Interviewer: The target is a Fido domain-containing protein from Mycoplasmopsis: MNFIKMKRKLMKLNKHLSKLKLKEIIVILSHSSNALEGNSFTLNETRNLFEGNTNNLESKKQSEIIEMNNYKNSIDFIFNNFEKLAINNKTITNLHKIIMYQLLSNNGEFRKHNVRIANSNVLPYDWSVIEYKLNNLNDWYYKTLINCNNDKDKENLIYEYHAKFEKIHPFSDGNGRTGRAIVLLQQFQNNLKFKYIDIKDKKFYIDALEEYQLSGDVNDLNNVFK

The starting nanobody, numbered sequentially along its chain, is: QVQLVESGGGLVQAGGSLRLSCAASGSIDSFQYGGWYRQAPGKQRELVAAIVINGATKYADSVKGRFTISRDNAKNTVYLQMNSLKPGDTAVYYCNLRRPGFGGGGNYWGQGTQVTVSS

Structure prediction before any mutation:
Amino acid sequence: MNFIKMKRKLMKLNKHLSKLKLKEIIVILSHSSNALEGNSFTLNETRNLFEGNTNNLESKKQSEIIEMNNYKNSIDFIFNNFEKLAINNKTITNLHKIIMYQLLSNNGEFRKHNVRIANSNVLPYDWSVIEYKLNNLNDWYYKTLINCNNDKDKENLIYEYHAKFEKIHPFSDGNGRTGRAIVLLQQFQNNLKFKYIDIKDKKFYIDALEEYQLSGDVNDLNNVFK
Amino acid sequence: QVQLVESGGGLVQAGGSLRLSCAASGSIDSFQYGGWYRQAPGKQRELVAAIVINGATKYADSVKGRFTISRDNAKNTVYLQMNSLKPGDTAVYYCNLRRPGFGGGGNYWGQGTQVTVSS
Repeated sequence: MNFIKMKRKLMKLNKHLSKLKLKEIIVILSHSSNALEGNSFTLNETRNLFEGNTNNLESKKQSEIIEMNNYKNSIDFIFNNFEKLAINNKTITNLHKIIMYQLLSNNGEFRKHNVRIANSNVLPYDWSVIEYKLNNLNDWYYKTLINCNNDKDKENLIYEYHAKFEKIHPFSDGNGRTGRAIVLLQQFQNNLKFKYIDIKDKKFYIDALEEYQLSGDVNDLNNVFK
Repeated sequence: QVQLVESGGGLVQAGGSLRLSCAASGSIDSFQYGGWYRQAPGKQRELVAAIVINGATKYADSVKGRFTISRDNAKNTVYLQMNSLKPGDTAVYYCNLRRPGFGGGGNYWGQGTQVTVSS
């Protein structure tokens, strides 16, 4: 085996090991994030879909298959671009465009109407101030980030950002999935451990978001990401 | 491997100016964080100024209004413009660039450049 052929083989092995970690993040987060929004896929069904095994998926709604594949594509986008992306309105709308592809006619566009969150006392901001509120949130994120001294500070910031983002609720639909994709991007950009919300903890997650909106306390939200 | 090259230090009289540069060796896409630190003899290394990818900055109180940090993303270079220099600014100045990475990033330090401010 000549040197060039051996070097290419070693590069493929390293790339494969890196892709195995990314593949598991894709499966876990696509499952958990979509399940939080009512998607019926199990973790194993999600894994089977992404491995190309579609025999067990004939009973699923096409919209649920689209939701899974869109989320996988959003994580691929994050992985390929996290070094050069800034947390800004362009990045947020690009993630939403991918996540809601073929699910929402205004994917990648901020809502131009007011909405209510079902079964919640939290009232999203008026649509006319969305861009202003997001600009301020993103400026606040970076001003706070530059003052973080350790991983705990950065995690607290990311989860507080998430709660503030969900209060703004900038899209007609897909706010939860988009917000959680931003958490992943921020985790990659800050060299943090991957953490996510287990579907078993859905009630704790929803309660933690509401507690933050009422009191400004992020502790419960910090605990629900594992 | 990324290595950082600092330049622009030297000897200057009080009230003078210097511009420090920190360039990353090799081809890299971007840094999320760039910073200048300094260490005077017998003292701990301290943050002087930092800049993040969106342009937000932070300054030590002792340099606020006199020093300006900036970045050139096309050159992967961070600058520190130091005006109205004082003898108390005398130190070795170190560049710090932080690169994110899946499975591990990089926290890169320069070798240091001496800044000496005479009375």

Designer: All structures and binding effects discussed here are computed predictions rather than measurements.

Interviewer: What does N54I do in the binder's CDR2?

Designer: Asn54 rests against the target's Tyr142. The variant is predicted to bind much more weakly, so the starting design remains the current lead. No reliable pose emerges to explain why, though this loop position may need a polar residue or the backbone turns that asparagine allows.

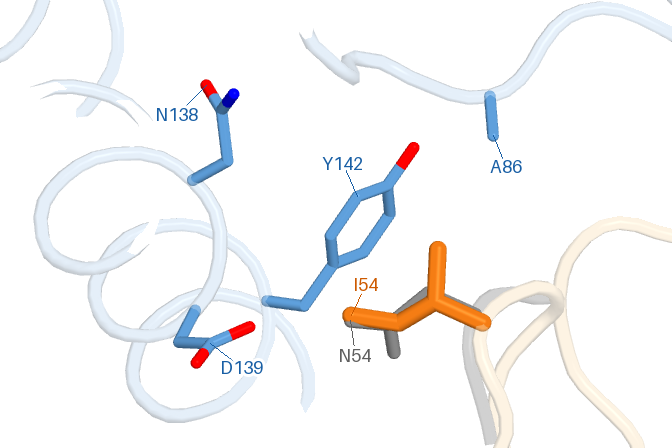
N54I is shown with the old side chain in gray, the new one in orange, and target residues Ala86, Asn138, Asp139 and Tyr142 in blue. Only one of the repeated predictions is pictured each time, with dashes for its possible hydrogen bonds; some don't hold up in repeat predictions, and the text doesn't count them.

Interviewer: And I51S, in the same loop?

Designer: Ile51 only grazes the target's Ile146. With serine, predicted affinity is far lower, and the binder cannot be placed with confidence. Since there is little contact to lose, I suspect isoleucine supports the nanobody's own fold.

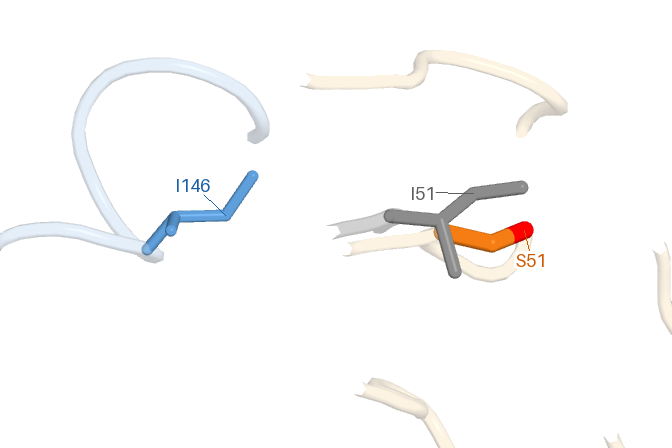
I51S is shown beside target Ile146.

Interviewer: What about Y33I in CDR1?

Designer: Tyr33 also just brushes target Ile146. This variant scores level with the current lead and is not kept. Isoleucine lies against target Leu145 and Ile146, and binder Arg98 gains hydrogen bonds to their backbones. Losses elsewhere, including binder Arg99's salt bridge to target Glu83, may cancel those gains.

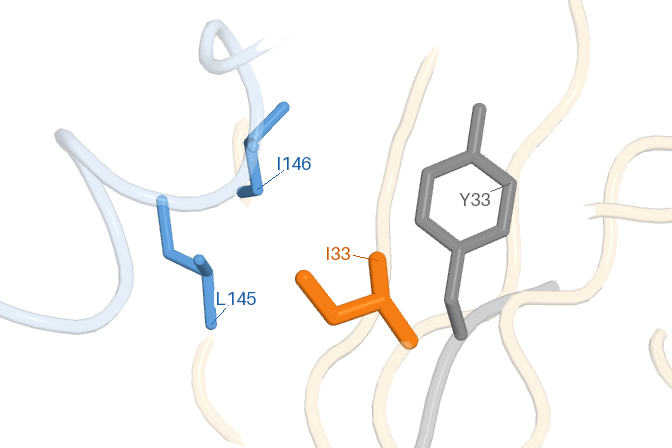
Y33I appears with target Leu145 and Ile146.

Interviewer: How does R99K fare in CDR3?

Designer: Arg99 forms that salt bridge with target Glu83. Predicted affinity is essentially unchanged, so arginine stays. Lysine hardly reaches target Glu83 or Asn191, which suggests the bridge contributes little overall.

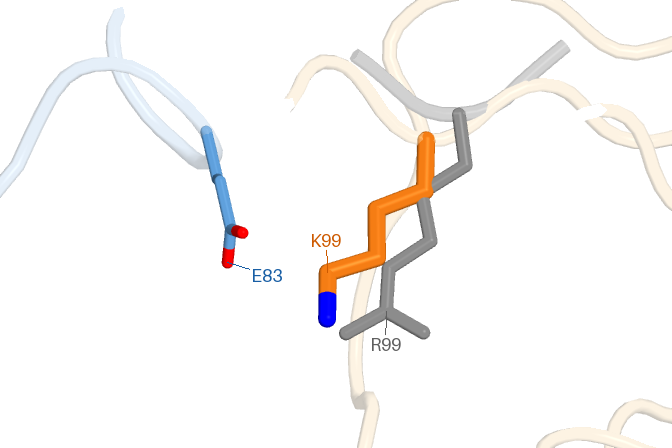
R99K is drawn next to target Glu83.

Interviewer: And its neighbour, with P100S?

Designer: Pro100 sits against target Phe82, Glu83 and Gln189. Serine is predicted to bind about as tightly and is not adopted. Of those contacts it keeps only Gln189, while binder Phe102 loses target Lys21 and Ile25. The proline ring appears dispensable.

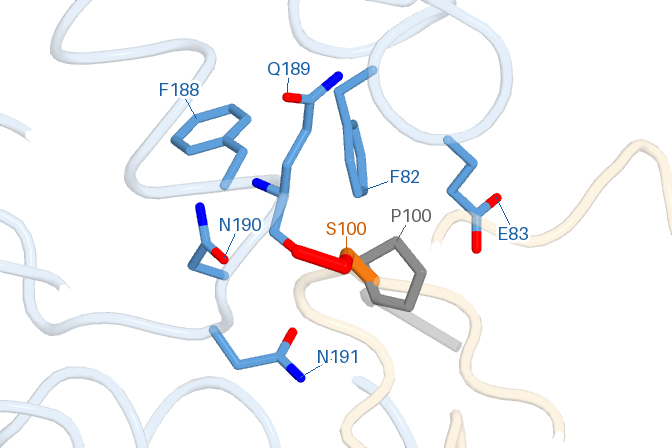
P100S is shown among target residues including Phe82, Glu83 and Gln189.

Interviewer: What happens with D29S+Y33I+P100G?

Designer: Binder Asp29 lies near target Glu83, and both are negatively charged; Tyr33 and Pro100 sit as before. The combination is predicted to bind more tightly and becomes the current lead. Ser29 hydrogen-bonds to Glu83, Ile33 meets target Leu145, and Gly100 makes only glancing contacts. Binder Gly101 gains a backbone hydrogen bond with target Phe188, and binder Phe102 reaches target Leu22. Less repulsion and a more flexible CDR3 could both help, but no single substitution can take the credit.

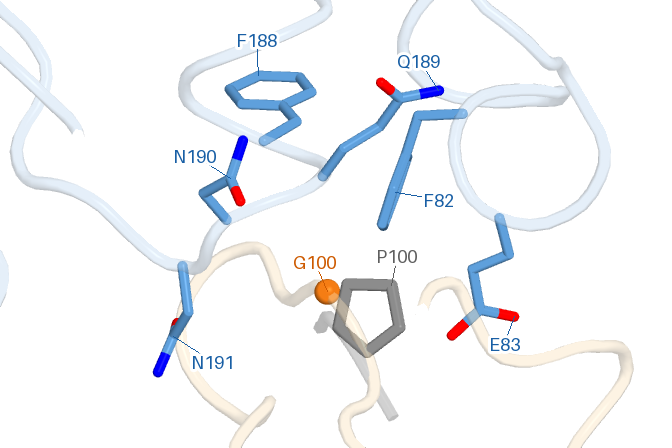
P100G is shown with target residues including Phe82, Glu83, Phe188 and Gln189.

Interviewer: What does G34A do?

Designer: Binder Gly34 has no lasting contact with the target. Alanine is predicted to weaken binding, so glycine stays. It makes no lasting contact either, but binder Ser30 loses its packing against target Lys84. The added methyl may crowd the nanobody internally and shift CDR1.

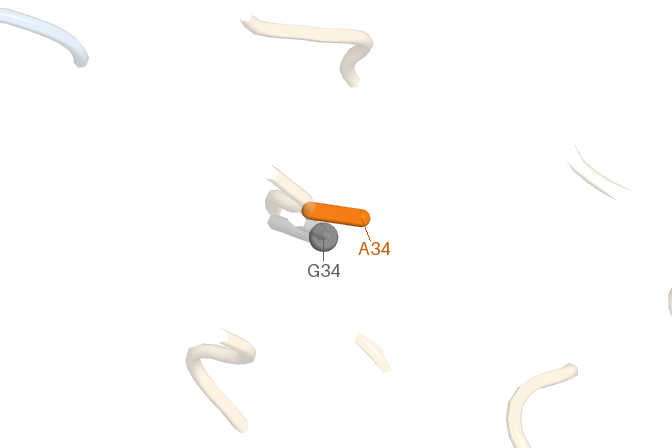
G34A is shown with no target residue near enough to draw.

Interviewer: And R99T?

Designer: Arg99 still pairs with target Glu83. The threonine variant scores above the current lead and replaces it. Its backbone hydrogen-bonds to target Asn191. Since lysine makes no difference here, a short, branched side chain may set the loop's shape better than a long, charged one.

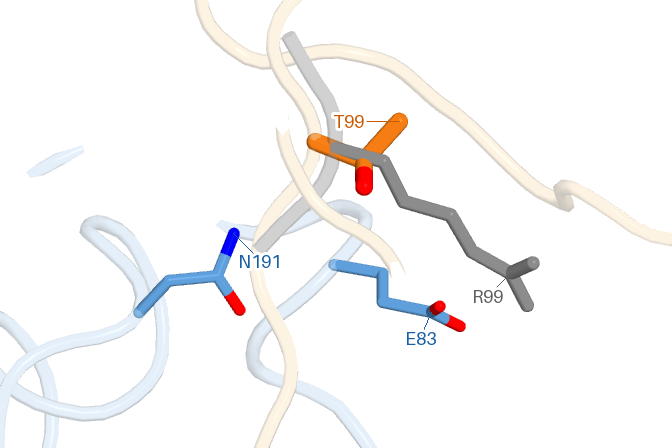
R99T appears with target Glu83 and Asn191.

Interviewer: How about A56L+G100D+F102M?

Designer: Ala56 skims target Ile146, Gly100 lies loosely near target Glu83 and Gln189, and Phe102 presses against target Ile25 and Phe188. Predicted affinity is far lower, and the variant is dropped. There is no trustworthy pose to interpret. Aspartate might repel Glu83, and methionine gives up an aromatic face, but the three effects cannot be separated.

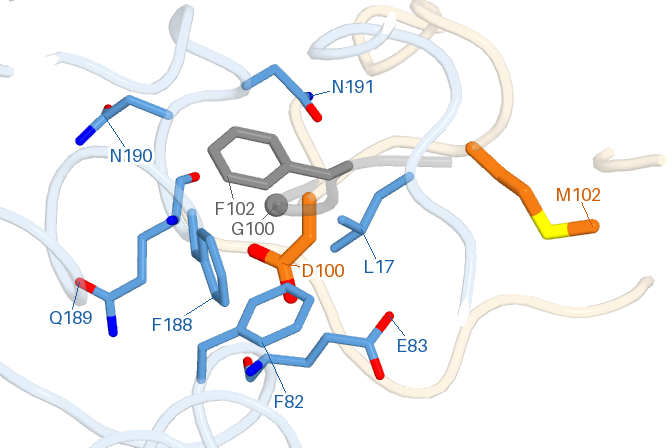
F102M and G100D are laid onto the earlier design's pose, near target residues including Leu17, Glu83 and Phe188.

Interviewer: What about Q32V in CDR1?

Designer: Gln32 hydrogen-bonds to the backbones of target Glu83 and Leu85 and leans on target Gln189. Valine is predicted to weaken binding greatly. It keeps the Gln189 contact, but its short, nonpolar side chain cannot form those hydrogen bonds, which probably explains the loss.

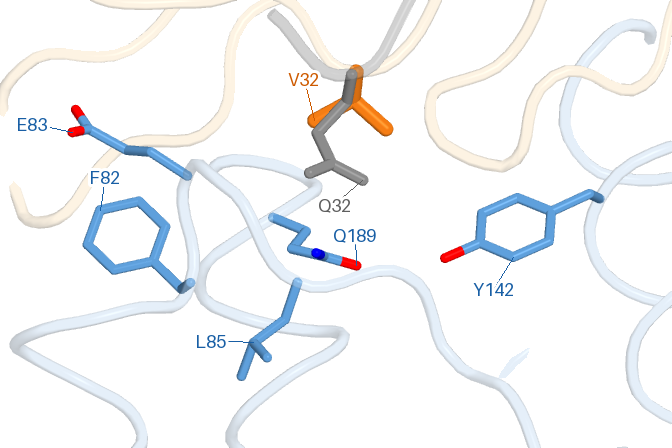
Q32V is shown with target residues including Glu83, Leu85 and Gln189.

Interviewer: And S30N+Q32F+R98Q?

Designer: Ser30 hydrogen-bonds to target Glu83's backbone and touches target Lys84, Gln32 makes the bonds just described, and Arg98 sits near the like-charged target Lys154. This variant scores far below the current lead. Asn30 keeps its bond and Gln98 gains one to Lys154, but Phe32 offers only packing, and binder Ile53 loses target Lys84 and Ala86. Given the valine result, losing Gln32 is a plausible cause, though it is not isolated here.

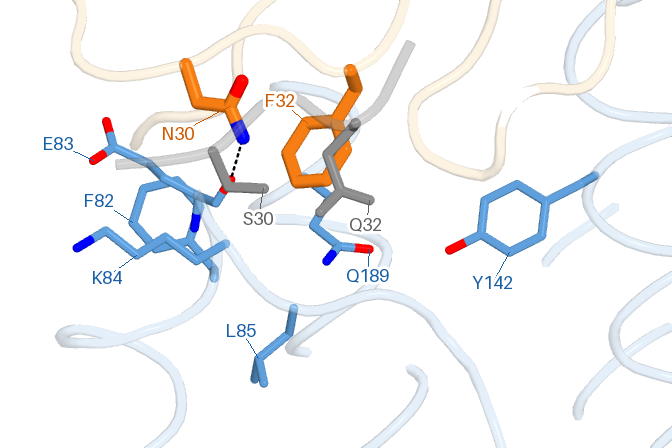
Q32F and S30N appear with target residues including Phe82, Glu83, Lys84 and Gln189.

Interviewer: What does S30Y do alone?

Designer: It replaces the same serine beside target Glu83 and Lys84. Predicted affinity stays about the same, and serine is retained. Tyrosine lies against both residues without the hydrogen bond, while binder Arg98 gains bonds to the backbones of target Leu145 and Ile146. The position seems to tolerate bulk without profiting from it.

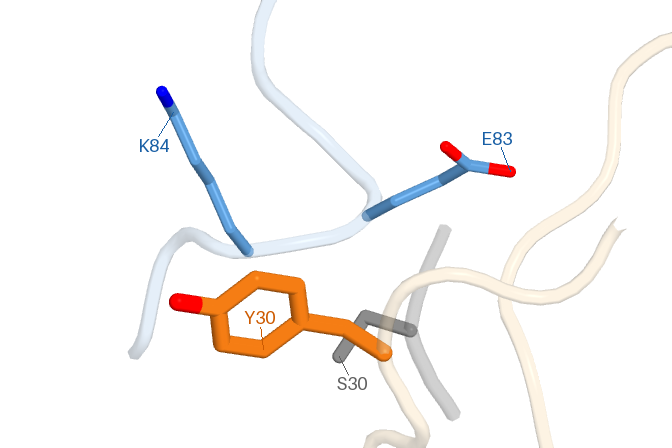
S30Y is drawn beside target Glu83 and Lys84.

Interviewer: How does V52A fare in CDR2?

Designer: Val52 contacts target Tyr142 and Ile146. Alanine is predicted to strengthen binding, making this the current lead. Ala52 keeps only Tyr142, but binder Ile33 now meets Ile146, binder Ala56 reaches target Lys143, and binder Arg98 bonds to target Leu145's backbone. A smaller side chain may let its neighbours settle closer to this helix.

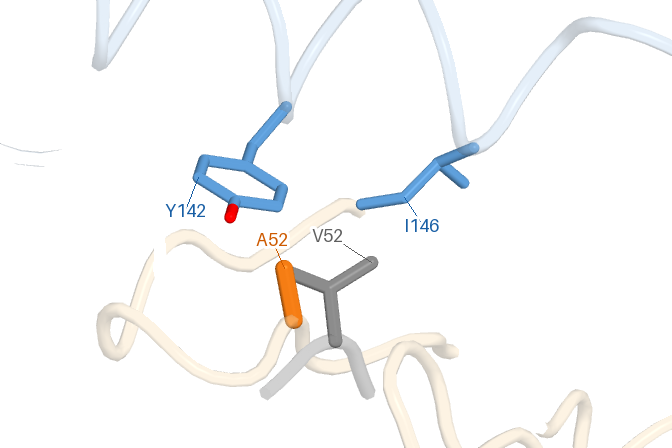
V52A is shown with target Tyr142 and Ile146.

Interviewer: What happens with Q32Y+G100A+G105S?

Designer: Gln32 bonds to target Leu85's backbone, while Gly100 and Gly105 lightly touch the target around Asn191. The variant is predicted to bind more weakly and is set aside. Tyr32 lies against target Leu145, Ala100 against target Phe82, Glu83 and Gln189, and Ser105 remains peripheral. Binder Ser29 loses its bond to Glu83. Lost CDR1 hydrogen bonds may outweigh the new contacts, though any of the substitutions could contribute.

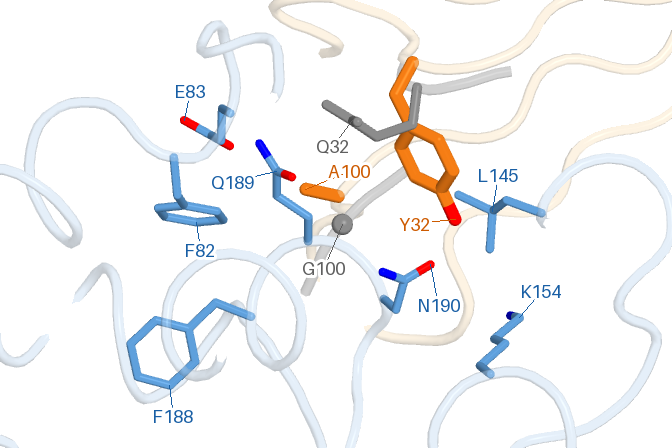
Q32Y and G100A appear with target residues including Phe82, Glu83, Leu145 and Gln189.

Interviewer: And G101W?

Designer: Gly101's backbone hydrogen-bonds to target Phe188 and Asn191. Tryptophan scores below the current lead. It keeps the Phe188 bond and rests against target Lys21 and Phe188, but the Asn191 bond disappears and binder Phe102 loses target Lys21 and Leu22. The large ring probably competes with its neighbour for space.

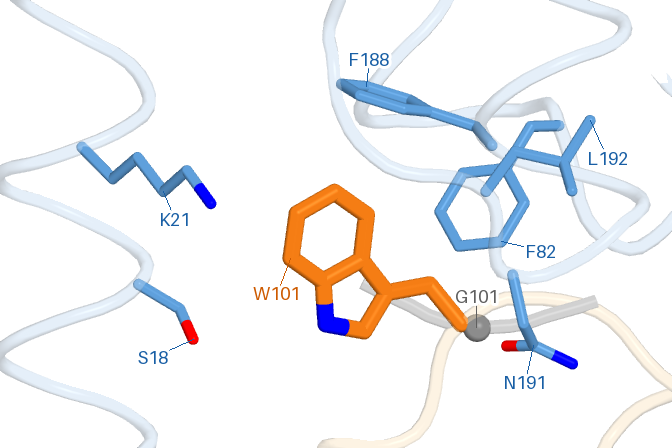
G101W is shown among target residues including Lys21, Phe188 and Asn191.

Interviewer: Which design comes out best overall?

Designer: The one carrying D29S+Y33I+V52A+R99T+P100G. It has a confidently modelled interface and is predicted to bind much more tightly than the starting nanobody: QVQLVESGGGLVQAGGSLRLSCAASGSISSFQIGGWYRQAPGKQRELVAAIAINGATKYADSVKGRFTISRDNAKNTVYLQMNSLKPGDTAVYYCNLRTGGFGGGGNYWGQGTQVTVSS

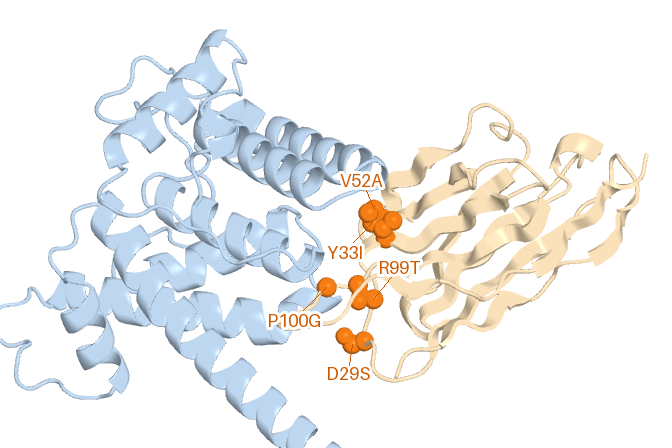
The final complex shows the target in pale blue and the binder in pale orange, with side chains that differ from the start as orange spheres.

Interviewer: What does this target want from a binder?

Designer: In CDR1, the predictions favor glutamine at 32 to hydrogen-bond with the target backbone at Leu85. Small, neutral Ser29 beside target Glu83 and aliphatic Ile33 against target Leu145 and Ile146 also fit, although their benefit appears only in combination with binder Gly100.

In CDR2, they favor a small residue at 52, with binder Ile53 and Asn54 joining it around target Tyr142. In CDR3, they favor compact Thr99, Gly100 and Gly101, a stretch whose backbone bonds to target Phe188 and Asn191. Aromatic Phe102 then covers a largely hydrophobic target patch including Leu22, Ile25, Phe79 and Phe188.

The predictions argue against replacing binder Gln32, putting isoleucine at 54 or bulk at 101, and, less certainly, placing negative charge near target Glu83. They also favor keeping binder Gly34 and Ile51, which seem to support the interface while making little or no contact themselves.